Student: The target is L-2-amino-thiazoline-4-carboxylic acid hydrolase from the Terrabacteria group, possibly just one domain of it: MKYKGFYFLLFKGPMKKVLIEKYDKAYASEIIKKSKIIYRKLIEEADDIGNDNPMAYNEMFALAFVAPYIASEKKIPPEIIQEMMRQSLYSVKWYFSLINLNTKRGKELNKKNILKYYKWYTEEKEKLYPTSFKVDFEGQPYEGACYYRITRCPICIYTKKLNVFELMPLFCELDDLMISLQHGVLHRKETIAKGGDYCDYFIVGDKV

The starting design is a nanobody: EVQLVESGGGLVQAGGSLRLSCVASGITISNNWMAWYRQPPGNERDWVATIAPRFEIYADSVKGRFTVSRDNAKNTLYLQMNSLEPEDTATYYCWDSANKIWGQGTLVTVSS

Structure prediction before any mutation:
């Protein structure tokens, strides 16, 4: 993929803070320095999923936290990597809190983003980018619901190839946090990371 | 003529079970998104469960107690209701997403 350093730069602060708290400043500085180099390599070596891909940011975000895991030669436990991602989400919580999933507008904005990708990822795009996200958006359980499935995840594919797939269940757990910061609840039965055939997303407001 | 006809409602004691049926005529319901709703007395109609071609999804209030299923050969949608509670008292409706039609409803009364 084309390199974009924005996500690493945005979250290196929260990542470093977790490393200082769990280890020390010298180790934190070493890991962050190595992680910057590794992140560039991870992005550049990742499969091309299209420069105009509306969901590419999900992979770029996740890979920012894969980088310190690799930089530590897996000596940093996956749970501490998850904590880096958690603190990074909290560092931008004010942005998420502008969306209220209890409202029609908030639900429509969430659905609009997924529908945009569903329409973008045509059969022709799938031939060009066969490892990109595949979204099933065929129907809704009821009028006004927010429901969809992901049946292929490039992040899962790439982390298996990198032999770091053990991170994926912990990363997927943070979907709950991201939805809660928008005043919502994520109802989920399966993930690809836990061996399922899909990741299901049933999103409701937290005052239902 | 396109119709959905519910049956199987009745009076049952708390903790009991009922199986509702919704027979479709004039349409084929295989591979359709089909749903059960319920309307408690004096309240709005609430979503209960949905069956899609490859999965089912339930409201939190019924998860683990209710099971939605269908028999494509009989063109019939089912709702198995176990461990019934007085709060489950309602008129139950089936709904077909593709054709946007409702059944007439079947009354379920759960006594304590």
């Amino acid at each position: 993929m084309k390199y974009k350093g924005f996500y690493f730069l945005l979250f290196k602060g929260p990542m470093k803070k977790v490393l200082i708290e769990k280890y020390d400043k010298a180790y934190a500085s070493e890991i962050i320095k190595k992680s910057k180099i590794i992140y560039r390599k991870l992005i550049e070596e990742a499969d091309d999923i299209g420069n105009d891909n509306p969901m590419a940011y999900n992979e770029m975000f996740a890979l920012a936290f894969v980088a310190p895991y690799i930089a530590s030669e897996k000596k940093i436990p996956p749970e501490i990597i998850q904590e880096m991602m958690r603190q990074s989400l909290y560092s931008v919580k004010w942005y998420f809190s502008l969306i209220n999933l209890n409202t029609k507008r908030g639900k429509e904005l969430n659905k609009k983003n997924i529908l945009k990708y569903y329409k973008w990822y045509t059969e022709e795009k799938e031939k060009l980018y066969p490892t990109s996200f595949k979204v099933d958006f065929e129907g809704q359980p009821y009028e006004g619901a927010c429901y969809y499935r992901i049946t292929r995840c490039p992040i899962c594919i790439y982390t298996k190839k990198l032999n770091v797939f053990e991170l994926m269940p912990l990363f997927c757990e943070l979907d709950d946090l991201m939805i809660s910061l928008q005043h919502g609840v994520l109802h989920r039965k399966e993930t690809i990371a836990k061996g399922g055939d899909y990741c299901d997303y049933f999103i409701v407001g937290d005052k239902v | 003529e396109v119709q959905l006809v519910e049956s199987g409602g009745g009076l049952v004691q708390a903790g009991g079970s009922l199986r509702l049926s919704c027979v479709a005529s004039g349409i084929t319901i295989s591979n359709n998104w089909m749903a059960w709703y319920r309307q408690p007395p004096g309240n709005e109609r609430d979503w209960v469960a949905t069956i899609a071609p490859r999965f089912e999804i339930y409201a939190d209030s019924v998860k683990g107690r209710f099971t939605v299923s269908r028999d494509n050969a009989k063109n019939t949608l089912y709702l198995q209701m176990n461990s019934l509670e007085p709060e489950d008292t309602a008129t139950y409706y089936c709904w077909d997403s593709a054709n946007k039609i409702w059944g007439q409803g079947t009354l379920v009364t759960v006594s304590s």

How does it sit on the target?

Tutor: It lies against several strands and their neighboring loops. Numbering sequentially, rather than by an antibody scheme, the binder's CDR1 residue Trp33 covers the target's Glu138 through Pro141. Framework Trp47 and CDR2's Thr50 both touch target Pro141 and hydrogen-bond to its backbone. Further along CDR2, Arg54 forms salt bridges with the target's Asp136 and Glu138, Phe55 rests on its Tyr147 and Arg149, and Ile57 meets its Pro141, Tyr147 and Phe202. All structures and outcomes here are computed predictions, not laboratory measurements.

Student: Each trial alters the best design so far, which we'll call the template. How would you describe the impact of Ile57Val on binding?

Tutor: Negative, the model predicts. Isoleucine reaches the target's Pro141, Tyr147 and Phe202, whereas the valine variant has no reliable placement. Being one carbon shorter, valine may leave that hydrophobic patch underfilled.

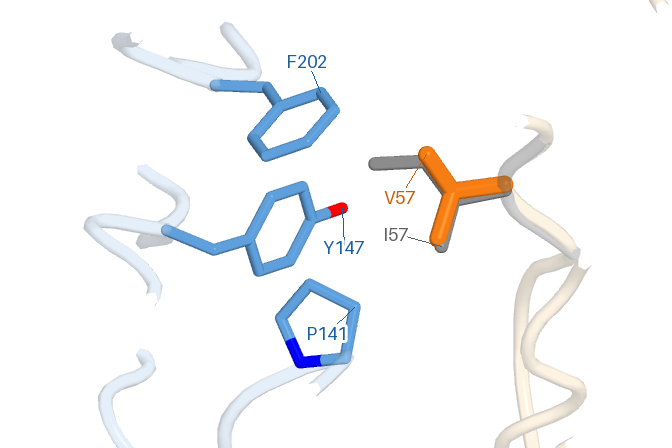
Ile57Val overlaid on the template's pose, with the old side chain gray, the new one orange, and target Pro141, Tyr147 and Phe202 blue. Here and below, any dashes link polar atoms that lie close in one sampled model; the text follows the consensus of the predictions, so the two can differ.

Student: Does the Ile57Thr variant hold the target more tightly?

Tutor: Seemingly not; its predicted grip loosens, and its position becomes uncertain. Threonine is also shorter than isoleucine, and its hydroxyl probably suits those three target rings poorly.

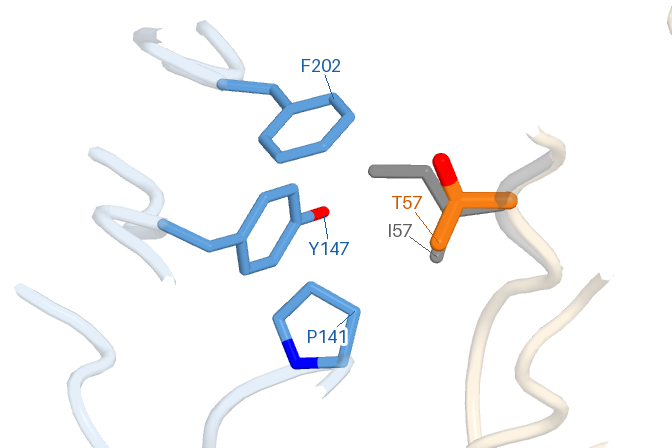
Ile57Thr overlaid on the template's pose, beside target Pro141, Tyr147 and Phe202.

Student: Does Thr50Leu/Ile57Thr give the target a stronger partner than the template?

Tutor: No, a weaker one is predicted, with no dependable pose. Leucine lacks the hydroxyl Thr50 can offer the target's Pro141 backbone, but Ile57Thr is already unfavorable alone, so leucine's own effect is unclear.

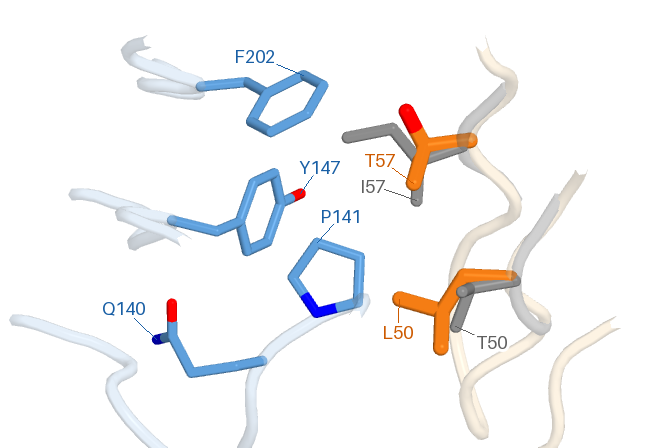
Thr50Leu/Ile57Thr overlaid on the template's pose, near target Gln140, Pro141, Tyr147 and Phe202.

Student: What is the impact of Ile57Phe/Ala98Lys?

Tutor: Strongly positive, by prediction, and this becomes the template. Phe57 touches the same target residues as isoleucine, and its broad ring may fit them more fully. Binder residue 98, in CDR3, makes no lasting target contact before or after. That points toward phenylalanine, though neither swap is isolated. Meanwhile, the binder's Arg54 loses both salt bridges, and its Phe55 trades target Tyr147 for Tyr198.

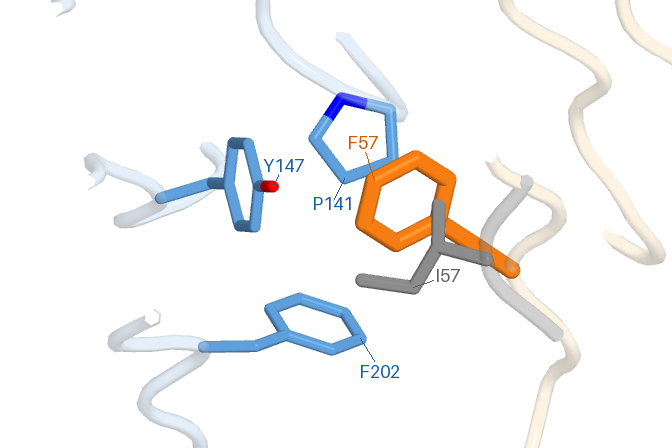
Ile57Phe with target Pro141, Tyr147 and Phe202.

Student: Does Trp33Asp tighten the hold?

Tutor: Seemingly not; the modelled grip loosens sharply. In this template, Trp33 spreads across the target's Gly139, Gln140, Pro141 and Tyr147. A small, charged aspartate presumably cannot replace that wide surface, and the variant finds no convincing pose.

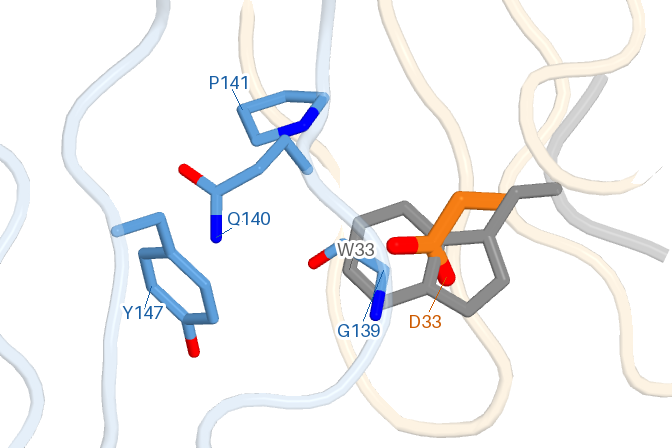
Trp33Asp with target Gly139, Gln140, Pro141 and Tyr147.

Student: Does Phe55Arg make a stronger partner?

Tutor: Yes, a stronger one is predicted, so it joins the template. Phenylalanine lies against the target's Arg149 and Tyr198. Arginine instead runs along Tyr147 and Lys189, hydrogen-bonds to the His187 backbone and forms a salt bridge with Asp200. These gains apparently outweigh a lost hydrogen bond between the binder's Glu56 backbone and target Lys189.

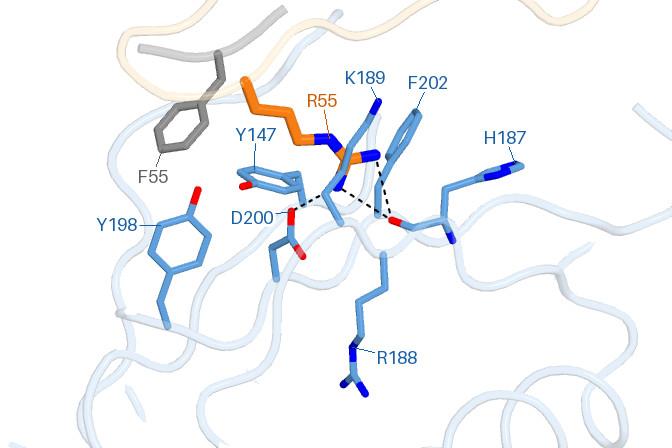
Phe55Arg among target residues including Tyr147, His187, Lys189 and Asp200.

Student: How would you describe the effect of Trp33Leu/Arg54Val?

Tutor: Strongly negative, most likely, as the model no longer settles on a pose. Valine removes the positive charge that binder Arg54 holds near target Arg149, which might help, but leucine offers the target's Gly139 to Pro141 stretch less surface than tryptophan. I suspect that loss, although the pair cannot be separated.

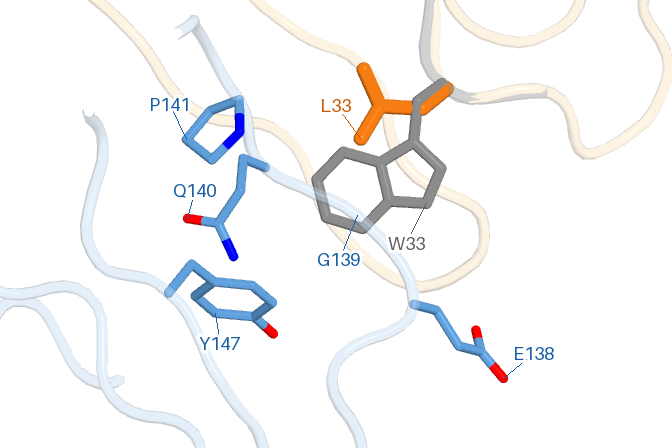
Trp33Leu overlaid on the template's pose, beside target Glu138 through Pro141 and Tyr147.

Student: Does the Thr50Tyr/Arg55Lys variant hold on more tightly?

Tutor: Seemingly not; its predicted grip is far looser and its placement unresolved. Tyrosine may crowd target Pro141, where threonine makes its hydrogen bond. Lysine keeps the charge but lacks arginine's forked tip, which may be needed to engage target His187 and Asp200 together. Either swap could be responsible.

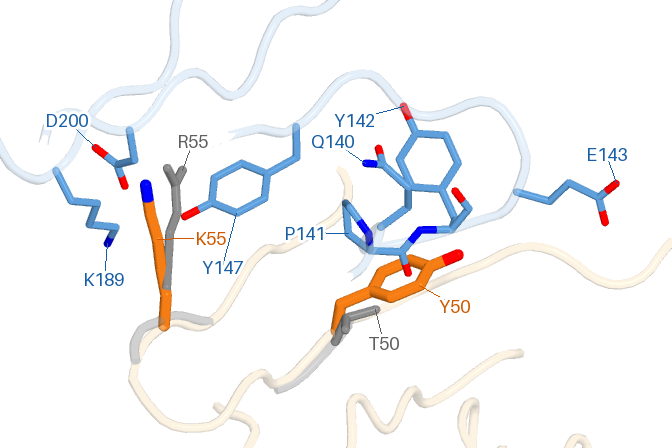
Thr50Tyr/Arg55Lys overlaid on the template's pose, near target residues including Pro141, Tyr147, Lys189 and Asp200.

Student: Does Arg54Trp give the target a stronger partner?

Tutor: Yes, a stronger one in the predictions, and the template takes it on. Arginine sits uncomfortably close to the like charge of target Arg149. Tryptophan lies against that residue, Tyr147 and Tyr198, and hydrogen-bonds to Tyr147. An aromatic face can interact favorably with a positive side chain, so the swap plausibly turns repulsion into attraction.

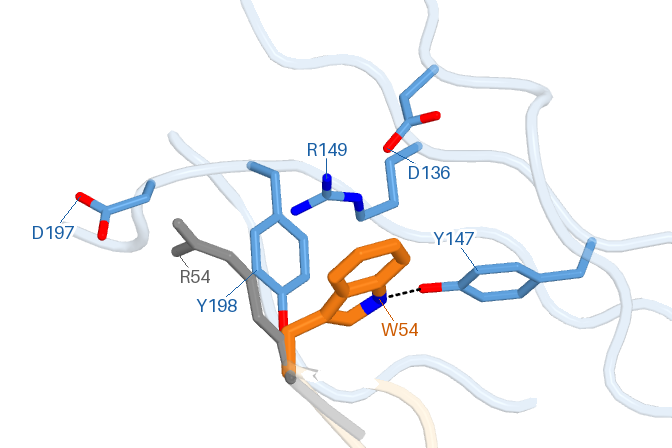
Arg54Trp with target Asp136, Tyr147, Arg149, Asp197 and Tyr198.

Student: What impact does Phe57Trp have?

Tutor: Negative, according to the model. Both side chains touch the target's Pro141, Tyr147 and Phe202, so the contacts don't explain the drop. Perhaps the larger double ring fits less comfortably.

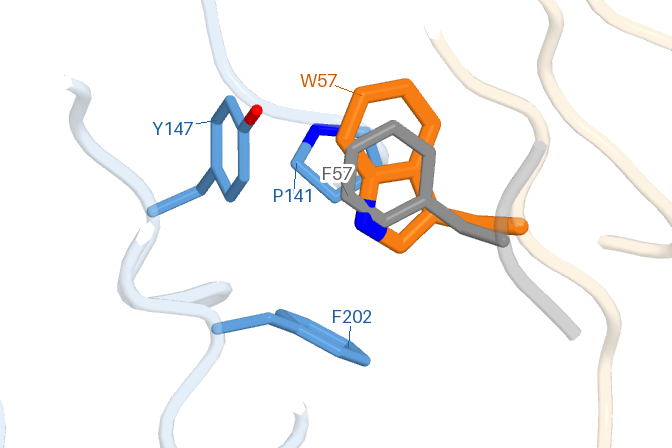
Phe57Trp with target Pro141, Tyr147 and Phe202.

Student: Does Thr50Arg grip more tightly?

Tutor: Seemingly not; a much looser grip is predicted, without a credible pose. Threonine tucks against target Pro141 and bonds to its backbone. A long, charged side chain probably has too little room there.

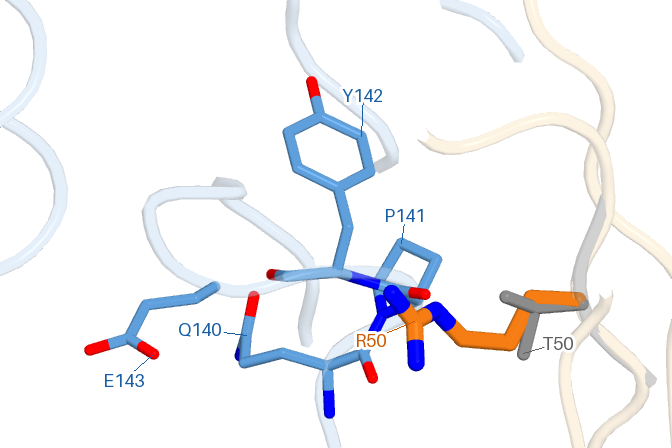
Thr50Arg overlaid on the template's pose, beside target Gln140, Pro141, Tyr142 and Glu143.

Student: Is Phe57Pro a stronger partner than the template?

Tutor: No, a far weaker one is expected, and the model cannot place it reliably. Proline lacks phenylalanine's reach toward the target's Pro141, Tyr147 and Phe202, and it may also distort the binder's backbone.

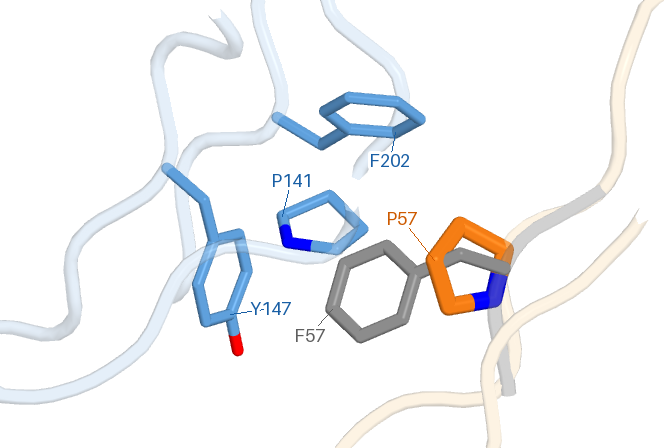
Phe57Pro overlaid on the template's pose, beside target Pro141, Tyr147 and Phe202.

Student: How would you describe the impact of Phe57Tyr?

Tutor: Strongly negative, the prediction says, and the pose becomes doubtful. Tyrosine adds only a hydroxyl to the ring that meets the target's Pro141, Tyr147 and Phe202. That group may clash, or be shielded from water without a hydrogen-bond partner.

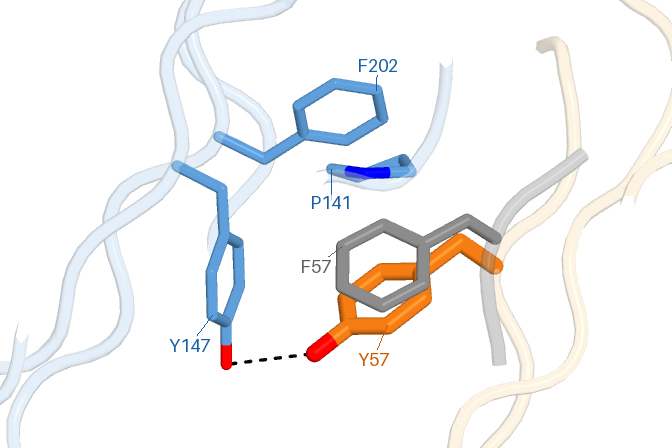
Phe57Tyr with target Pro141, Tyr147 and Phe202.

Student: Does the Thr50Pro/Trp54Thr variant hold on more tightly?

Tutor: Seemingly not; its computed grip loosens greatly, leaving no clear pose. Proline cannot donate a hydrogen bond to the target's Pro141 backbone, and threonine is probably too small to span its Tyr147, Arg149 and Tyr198 as tryptophan does. How much each swap costs is unknown.

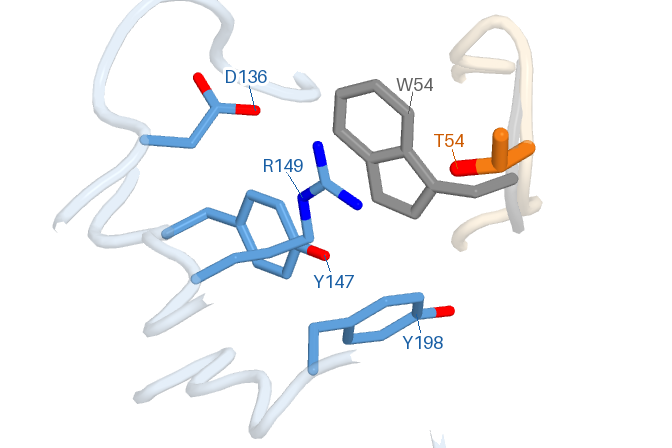
Trp54Thr overlaid on the template's pose, near target Asp136, Tyr147, Arg149 and Tyr198.

Student: Does Arg55Phe, restoring the original residue, make a stronger partner?

Tutor: No, a much weaker one is predicted. Phenylalanine touches the target's Tyr147, Lys189, Tyr198 and Asp200, but supplies neither the salt bridge to Asp200 nor the hydrogen bond to His187. The binder's Trp54 also loses its packing against target Tyr147 and Tyr198, suggesting that these neighboring binder positions depend on each other.

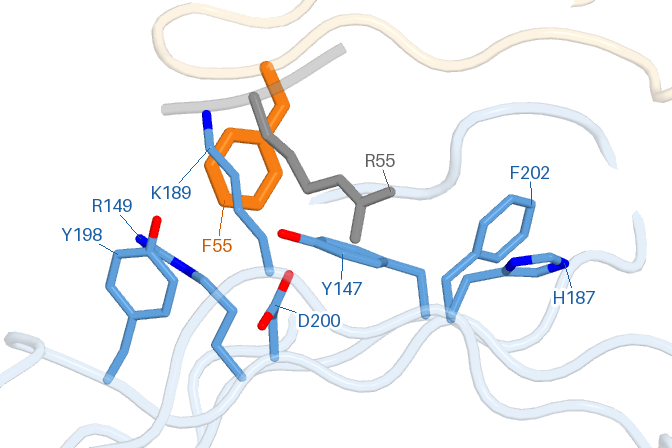
Arg55Phe among target residues including Tyr147, His187, Lys189, Tyr198 and Asp200.

Student: What is the effect of Arg55Asn on binding?

Tutor: Strongly negative, the model suggests. Asparagine touches and hydrogen-bonds to target Lys189, but gives up arginine's links to Tyr147, His187 and Asp200. The binder's Trp54 stops packing against target Tyr147 too. Polarity alone seems insufficient without arginine's length and charge.

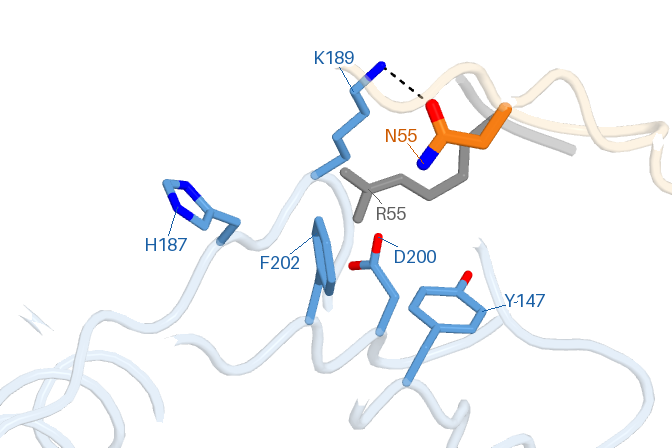
Arg55Asn with target Tyr147, His187, Lys189, Asp200 and Phe202.

Student: Which design comes out best overall?

Tutor: The one carrying Arg54Trp/Phe55Arg/Ile57Phe/Ala98Lys, which is predicted to bind far better than the start and has a confidently modelled interface: EVQLVESGGGLVQAGGSLRLSCVASGITISNNWMAWYRQPPGNERDWVATIAPWREFYADSVKGRFTVSRDNAKNTLYLQMNSLEPEDTATYYCWDSKNKIWGQGTLVTVSS

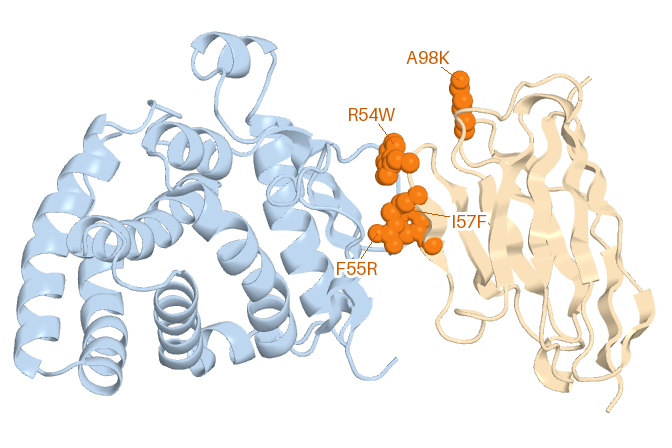
The final complex, with the target pale blue, the binder pale orange, and side chains that differ from the start as orange spheres.

Student: So what does this target want from a binder?

Tutor: The predictions favor close packing around the target's Pro141 and Tyr147, secured by a few hydrogen bonds and a salt bridge. Around Pro141, they favor keeping the binder's broad Trp33 and compact Thr50. Binder Trp47 also bonds to that proline's backbone, though no trial varies it.

In CDR2, they favor tryptophan at 54 to cover the target's Tyr147, Arg149 and Tyr198, arginine at 55 to reach its His187 backbone and Asp200, and phenylalanine at 57 against its Pro141, Tyr147 and Phe202. Binder Lys98 is carried along without a demonstrated role.

They disfavor aspartate at 33, arginine at 50, a positive charge at 54 beside target Arg149, and phenylalanine or asparagine at 55. Position 57 appears especially selective: small side chains, proline and even the larger aromatics all lose ground, so the predictions favor a well-fitting nonpolar ring over sheer bulk.